Designing a nanobody against a Lactonifactor isomerase

The target is 5-carboxymethyl-2-hydroxymuconate isomerase from Lactonifactor, or possibly one domain of it. The site has a stretch where a helix runs into a loop, alongside a second loop leading into another helix. The binder is a 117-residue nanobody, numbered sequentially along its chain, as is the target.

Target sequence: MTVTERYIILFTCIEDQAFGVQEAEMFWRIAADEVYENTGVYISAMICEHKLICGEMLGCKMDERCVQIVCVRNPSEFHSREVYFELLKRILVKVKKQMKNPKAAFTAEQIEFTYFNSVNETDTL

Starting nanobody: QVQLQESGGGLVQAGGSLRLSCAASGSISSNLFMGWYRQAPGKQRELVAVIAKNFIKYADSVKGRFTISRDNAKNTVYLQMDSLRPEDTAVYYCNAEQAGGGPRQYWGQGTQVTVSS

Structure prediction before any mutation:
């Protein structure tokens, strides 16, 4: 196992009903393609939708959408944590703007990482 | 393999300037990130500056004082260090990393930069 980083981004308070996972994916692809053209590094992401439950007494709207974006640096693809994080930040700034600047939370955590090849091999644990 | 040859370190008074050079040779790709890290005694190695095709990043502590540049014909990067401060004293390491080519980093041997007050 190799130590790496997992980044979790939450966009909340997405007020435009037209913005969800499909729009976030589109904006991510555009920004990530630009970074790839400039650097040769493609920052991959997993994107999903959540419902935010935080209570109306705290100013939350019922049925508020939350878009979650998860990125894990694959150390076999890129080694420098600092450069990866800078590229990630540049993508996030662009995507956040395209989504009309929703509220965002950004978390980073250290994780143990192992990649299993999907090729039909005898790599059963 | 990529080999890195560093030069340009030394002793300088505060407010002075130095220019570091790092020449890369060997199996060089167009997606090579090159740059500089530094390590002061008892501290962790930290990024100073990095350059790639259309990408430059500086550490906040050196923005406006240091400039990284690249001569593609020579596969050489330069770090122009102006307005040097005693806290810039460290061993400076050239670094290279290939994007998308596997987990290969390459390091120079380091060059000492000492800034006296």
């Amino acid at each position: 196992m190799t130590v790496t980083e997992r980044y979790i981004i939450l966009f909340t308070c997405i007020e435009d009903q037209a913005f969800g996972v499909q729009e976030a994916e589109m904006f991510w692809r555009i920004a990530a393609d630009e970074v790839y053209e400039n650097t040769g590094v493609y920052i991959s992401a997993m994107i999903c939708e959540h419902k935010l439950i935080c209570g109306e007494m705290l100013g939350c709207k019922m049925d508020e959408r939350c878009v979650q974006i998860v990125c894990v640096r694959n150390p076999s693809e890129f080694h420098s944590r600092e450069v990866y994080f800078e590229l990630l930040k540049r993508i996030l700034v662009k995507v956040k703007k395209q989504m009309k600047n929703p509220k965002a939370a950004f978390t980073a955590e250290q994780i143990e990482f192992t990649y299993f090849n999907s090729v039909n091999e005898t790599d059963t644990l | 393999q990529v080999q890195l040859q560093e030069s340009g370190g030394g002793l300088v008074q505060a407010g002075g300037s130095l220019r570091l050079s790092c020449a890369a040779s060997g199996s060089i790709s167009s997606n090579l990130f090159m740059g500089w890290y530094r390590q002061a005694p008892g501290k962790q190695r930290e990024l100073v500056a990095v350059i790639a095709k259309n990408f430059i990043k500086y550490a906040d502590s050196v923005k406006g004082r240091f400039t990284i540049s690249r001569d593609n014909a020579k596969n050489t990067v330069y770090l122009q260090m102006d307005s040097l401060r005693p806290e810039d004293t460290a061993v400076y390491y050239c670094n290279a990393e290939q994007a998308g080519g596997g987990p290969r980093q390459y390091w120079g041997q380091g060059t000492q930069v000492t800034v006296s007050s």

At the start, the nanobody's CDR1 and CDR2 meet target residues N38, T39, V41, F78, V83, E86, L87 and R90, while CDR3 lies against G40, S76, F78, H79 and S80. All structures and outcomes here are computed, with each effect found by comparing modelled interfaces, and nothing is measured. Each round mutates the best design so far, which I call the current lead. Mutations always refer to the binder.

Round 1 is S30N in CDR1, where the serine has no steady contact with the target. With this mutation, the binder is predicted to bind about as before. The asparagine finds no partner either, so swapping one small polar residue for another probably goes unnoticed here. The starting design remains the lead.

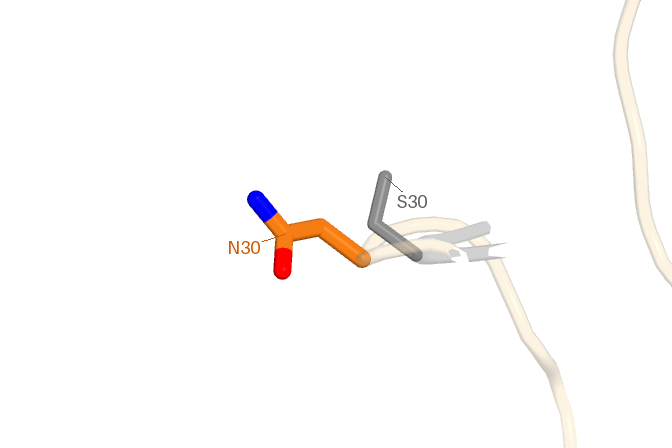
S30N, with no target residue near enough to draw; close-ups show the old side chain in gray, the new one in orange and target residues in blue. In every panel, a dashed line is a polar contact in that particular model; some don't hold up in repeat predictions, and the text doesn't count them.

Round 2 tries R104Q in CDR3, at an arginine with no lasting hold on the target. This binder is expected to bind about as strongly as the current lead. Glutamine also stays clear, which suggests the positive charge contributes little. The mutation is not kept.

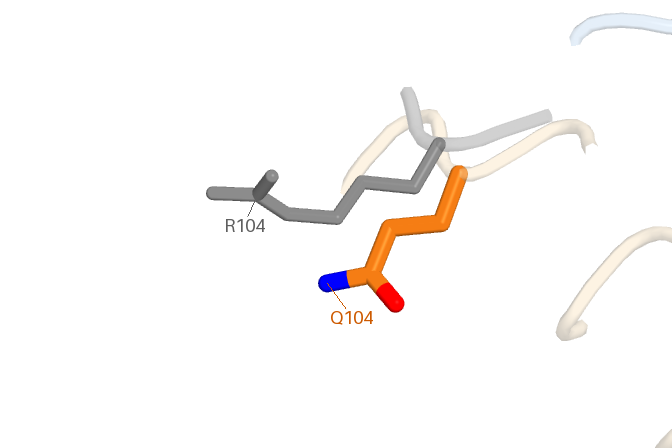
R104Q, with no target residue close enough to be drawn.

Round 3 is K57R in CDR2. The lysine rests against target E86 and forms a salt bridge with it, but also sits near the like charge of target K89. Built from the current lead, the variant is predicted to be the weaker binder. It cannot be placed on the target with confidence, so there are no new contacts to read. Arginine keeps the charge on a larger, flatter group, which may be hard to accommodate beside K89. The lead stays as it is.

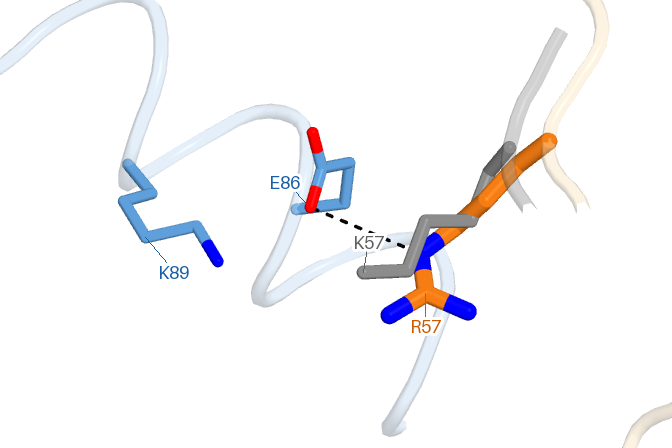
K57R, shown with target E86 and K89.

Round 4 pairs N54K in CDR2 with P103S in CDR3. The asparagine lies against target N38, and the proline against target S76. Grafting both onto the current lead improves its predicted grip. K54 keeps the N38 contact and adds a hydrogen bond between their backbones, while S103 makes a backbone-to-backbone hydrogen bond with S76 and touches target E77. Proline has no backbone NH and restricts the chain, so replacing it plausibly helps CDR3 pair with the target loop. I cannot divide the credit between the mutations, and both go into the new lead.

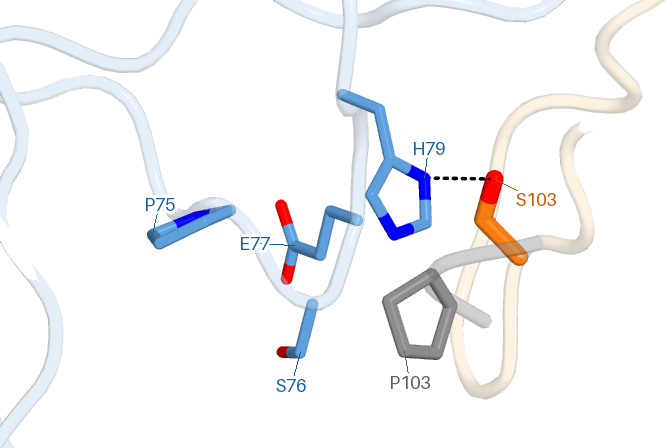
P103S, shown with target P75, S76, E77 and H79.

Round 5 makes G101L and Q105L in CDR3. The glycine only grazes target S76, and the glutamine leans on target H79. The way I see it, the pair is a non-event for predicted binding. L101 brushes S76 and E77, and L105 takes over the H79 contact. Hydrophobic side chains pay off mainly when buried, and these probably bury little extra surface. Neither is kept.

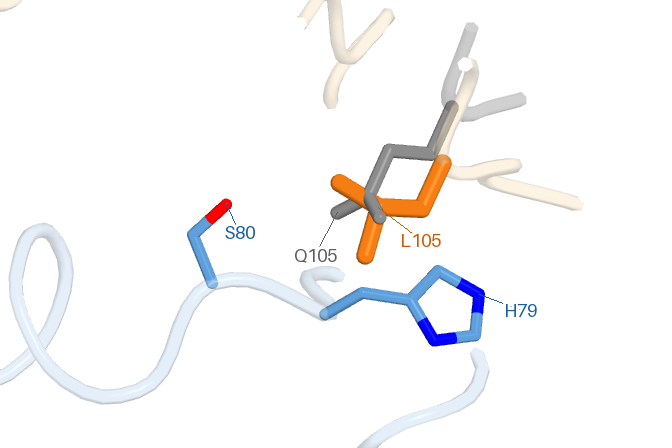
Q105L, shown with target H79 and S80.

Round 6 combines A99P and S103A, again in CDR3. In the current lead, A99 touches target F78, while S103 has its backbone bond to S76 and its contact with E77. With these mutations, the binder is predicted to bind more readily. P99 meets both V41 and F78 of the target, A103 retains what the serine did, and binder N31 gains a contact with target T39. Proline may fit this nonpolar spot while stiffening the loop, though the pairing leaves its share uncertain. The serine hydroxyl looks dispensable, as you would expect for a bond made through the backbone. Both mutations are carried forward.

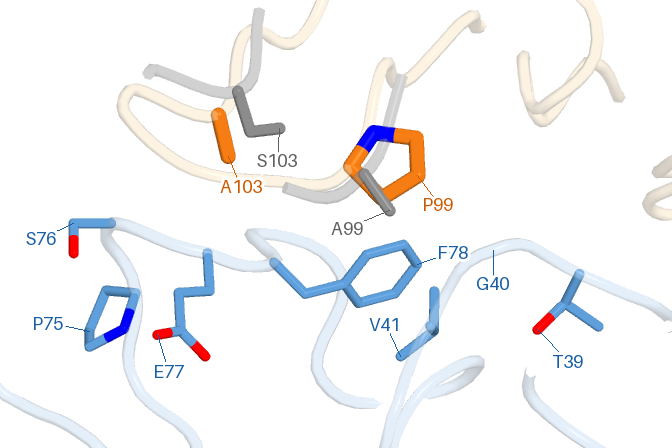
S103A and A99P, shown with target T39, G40, V41, P75, S76, E77 and F78.

Round 7 brings back S30N together with Q105I. S30 is still clear of the target, and Q105 still rests on target H79. The modelled binding is about as strong as that of the current lead. N30 reaches nothing, and I105 sits against H79. Glutamine, leucine and isoleucine all make this contact, so it seems to be undemanding about polarity and branching. The lead is unchanged.

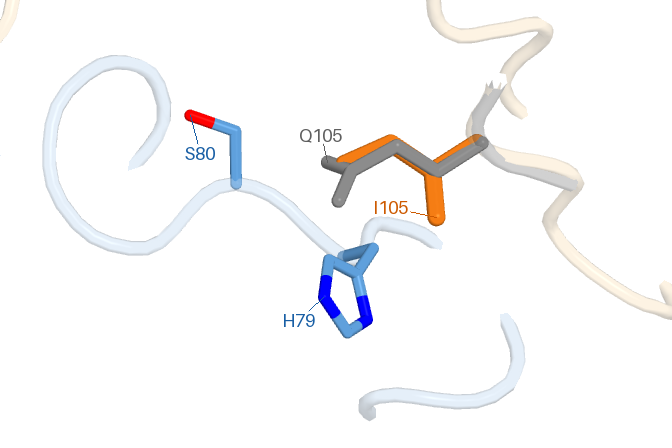
Q105I, shown with target H79 and S80.

Round 8 is F33S in CDR1, where the phenylalanine ring nestles among target T39, V41, F78 and V83. This variant of the current lead is predicted to be by far the weaker binder. No reliable bound arrangement emerges for it. The likely reason is that a small polar serine cannot cover the largely hydrophobic patch that the ring fills, leaving a gap in the middle of the interface. F33 stays.

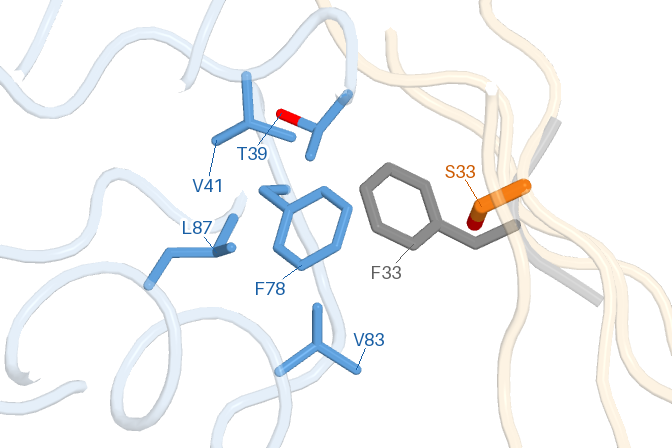
F33S, shown with target T39, V41, F78, V83 and L87.

Round 9 makes V50L and F55L in CDR2. The valine touches target V83, and the phenylalanine spans target T39, V83, E86, L87 and R90. Putting both into the current lead greatly loosens its predicted grip. L50 still meets V83, but L55 retains only T39 and R90. Binder N31 also loses target T39 and G40, while binder K53 picks up T39. I suspect leucine cannot match the reach of the flat aromatic ring, although the extra bulk at 50 could also be shifting the binder. Both are dropped.

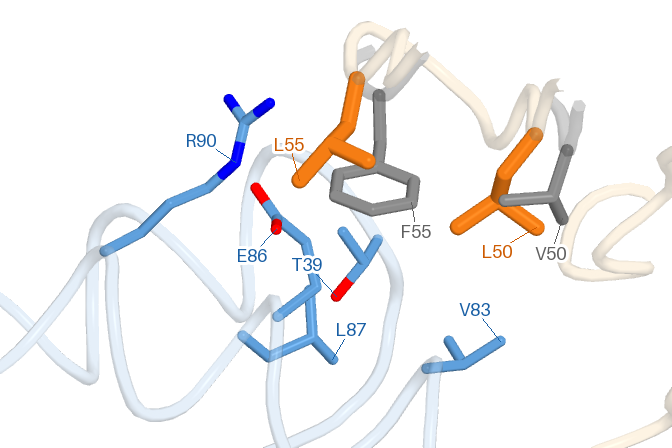
F55L and V50L, shown with target T39, V83, E86, L87 and R90.

Round 10 tests P99L alone, replacing the CDR3 proline that lies against target V41 and F78. As I read the prediction, this is a large loss for binding. Leucine touches the same residues, but binder G100 loses its backbone hydrogen bond with target E77. N31 again comes away from T39 and G40, and K53 meets T39. Hydrophobicity alone therefore seems insufficient. The position probably needs a compact residue that lets the neighbouring backbone line up with the target, so the proline stays.

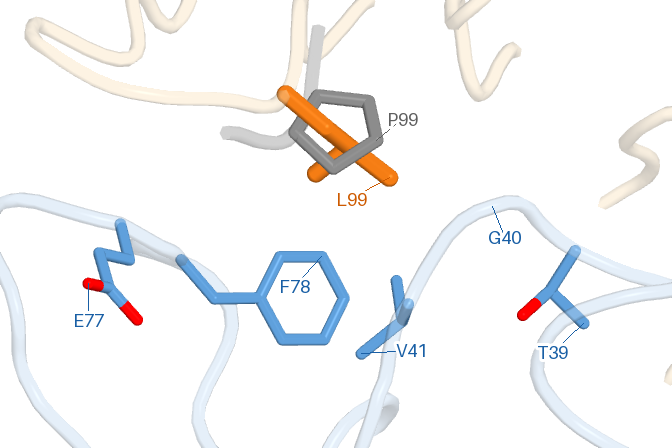
P99L, shown with target T39, G40, V41, E77 and F78.

Round 11 pairs N31R in CDR1 with P99D in CDR3. The asparagine sits against target T39 and G40, and the proline against V41 and F78. Carrying both mutations, the binder is expected to bind far less readily. Its position on the target becomes too uncertain to assign contacts. Aspartate would put a charge against a nonpolar surface and remove the proline's constraint, while arginine might crowd the target backbone near G40. Either could be responsible, and neither is kept.

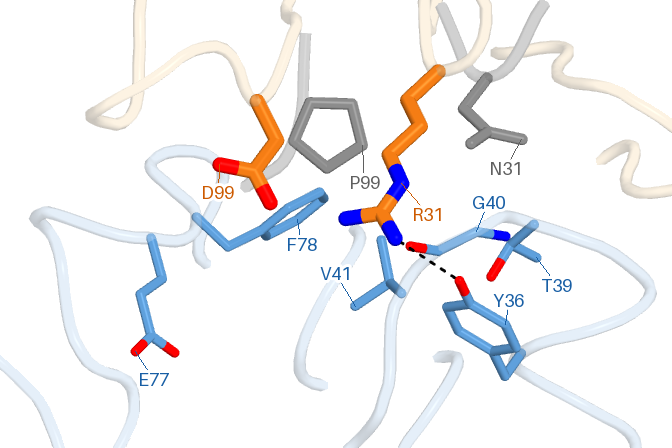
N31R and P99D, shown with target Y36, T39, G40, V41, E77 and F78.

Round 12 makes N31G and K54G. N31 touches target T39 and G40, and K54 in CDR2 rests on target N38 with their backbones hydrogen bonded. This binder is predicted to bind more weakly than the current lead. G31 only skims T39, and G54 only skims N38 and R90, without the backbone bond. Binder F55 loses T39 and binder I56 loses its backbone hydrogen bond to R90, although framework L47 gains target E82. Glycines remove contact surface and add flexibility, which may unsettle this side of the interface. The lead keeps N31 and K54.

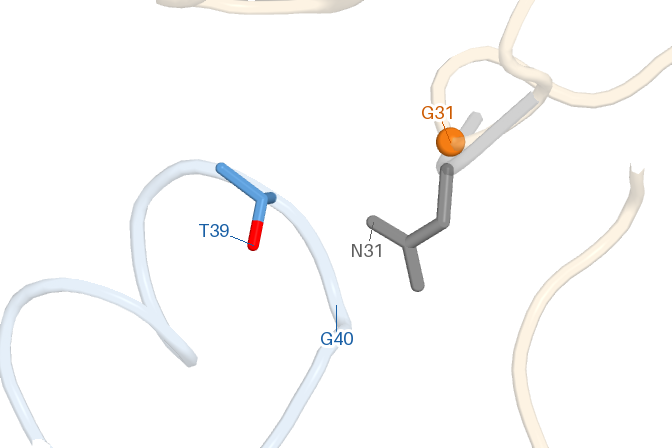
N31G, shown with target T39 and G40.

Round 13 returns to R104Q, with the arginine still making no steady target contact. Built on the current lead, the variant is predicted to be neither stronger nor weaker. Glutamine again touches nothing consistently, so the changes elsewhere in CDR3 apparently have not given this side chain a job. It is not adopted.

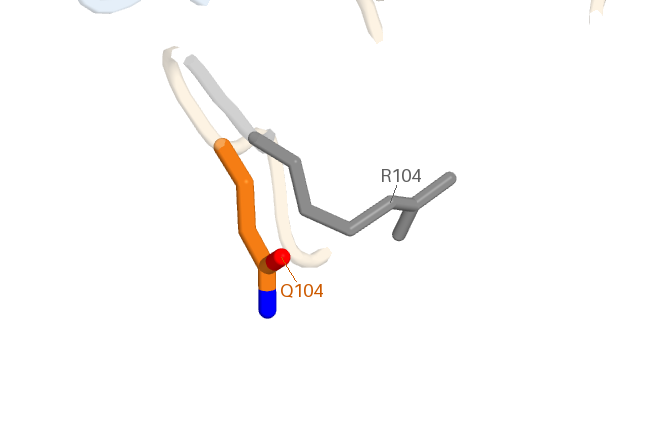
R104Q, with no target residue within drawing range.

Round 14 is K57A, at the CDR2 lysine that forms a salt bridge with target E86 close to target K89. Grafting it onto the current lead tightens the predicted grip. Alanine still touches E86, with both the salt bridge and the like-charge pairing gone. Binder F33 now reaches target L87, and framework L47 meets E82 and V83, while N31 gives up T39 and G40 and F55 gives up V83. Taken with K57R, this suggests that a long positive side chain here costs more than its salt bridge earns, and that a small one lets the binder settle differently against the helix. K57A joins the lead.

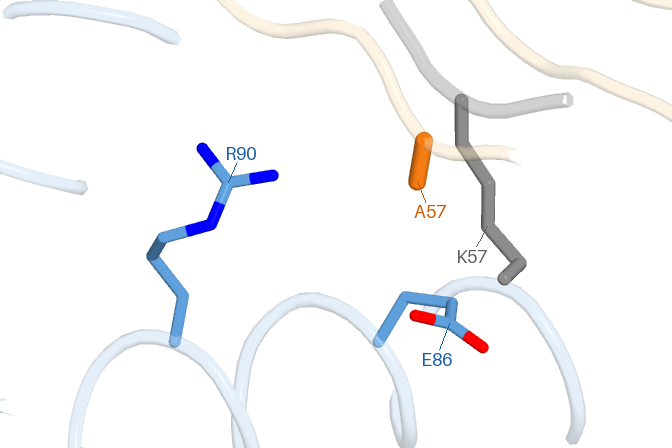
K57A, shown with target E86 and R90.

Round 15 tries R104Q on this new lead, where the arginine lightly brushes target H79. To my eye, it makes no real difference to computed binding. Glutamine has no steady contact, so that light touch was probably worth little. R104 stays.

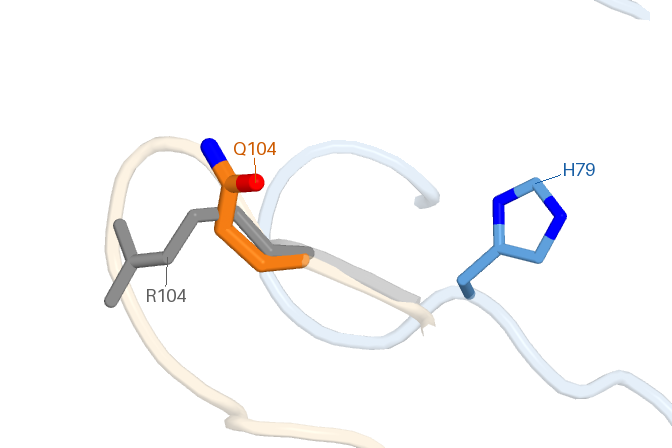
R104Q, shown with target H79.

Round 16 makes I28V and S29D in CDR1, where neither residue holds a contact with the target. With both in place, the binder is predicted to bind much as before. V28 and D29 also stay clear, presumably too far away for the smaller size or the new charge to matter. They are not carried forward.

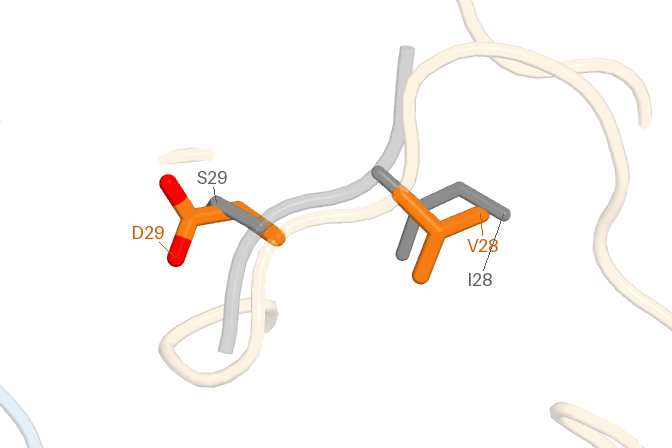
I28V and S29D, with no target residue close enough to show.

Round 17 is G101R, at the CDR3 glycine that grazes target S76. This binder is expected to bind about as strongly as the current lead. Arginine only brushes S76 and E77, forming no salt bridge, and binder G102 loses its backbone hydrogen bond with S76. The contacts do not explain why that loss has so little effect. The lead is retained.

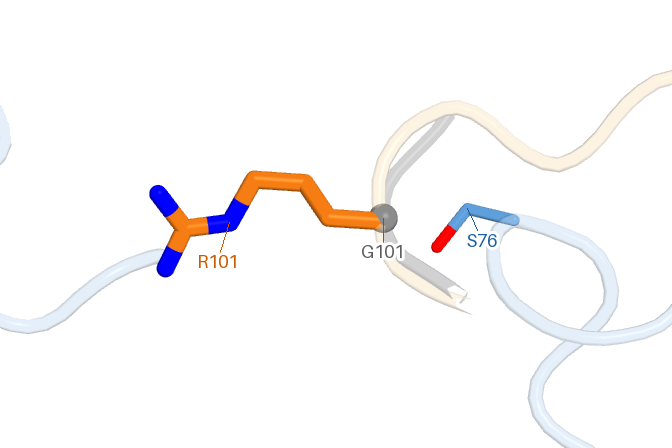
G101R, shown with target S76.

The overall best is the round 14 design, which differs from the start by N54K, K57A, A99P and P103A. It is predicted to bind far better than the starting nanobody, though its modelled interface is only moderately confident.

Final sequence: QVQLQESGGGLVQAGGSLRLSCAASGSISSNLFMGWYRQAPGKQRELVAVIAKKFIAYADSVKGRFTISRDNAKNTVYLQMDSLRPEDTAVYYCNAEQPGGGARQYWGQGTQVTVSS

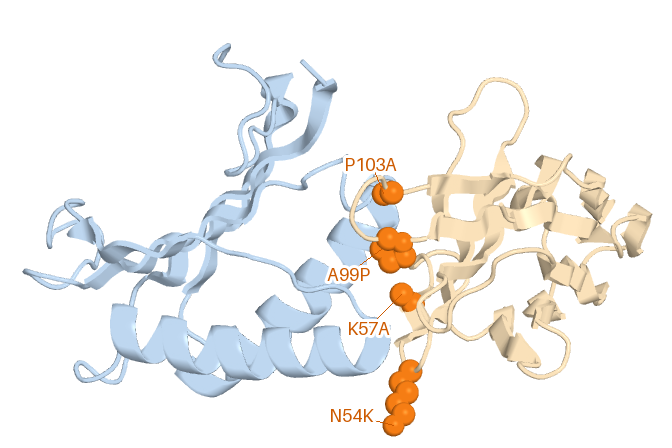
The whole final complex, with the target in pale blue, the binder in pale orange and side chains that differ from the start as orange spheres.

For this target, the predictions favor an aromatic core. Binder F33 covers target T39, V41, F78, V83 and L87, and F55 beside it reaches T39, E86, L87 and R90, although F55 was only changed together with V50. They favor a small neutral residue at 57 near E86 and K89, and a residue at 54 that keeps the backbone bond to N38, as lysine does.

In CDR3, they favor a compact proline at 99 against V41 and F78 and a small non-proline residue at 103, with the backbone of G100, G102 and A103 bonding to target S76 and E77. Binder E97 and Y37 hydrogen bond to the H79 and S80 stretch, and L47 rests on E82 and V83, but none of these was mutated. Positions 28 to 30, 101, 104 and 105 tolerate the substitutions tried without any predicted gain. The predictions argue against shrinking the aromatics, putting leucine or a charge at 99, placing glycines at both 31 and 54, and keeping a long positive side chain at 57 just for its salt bridge.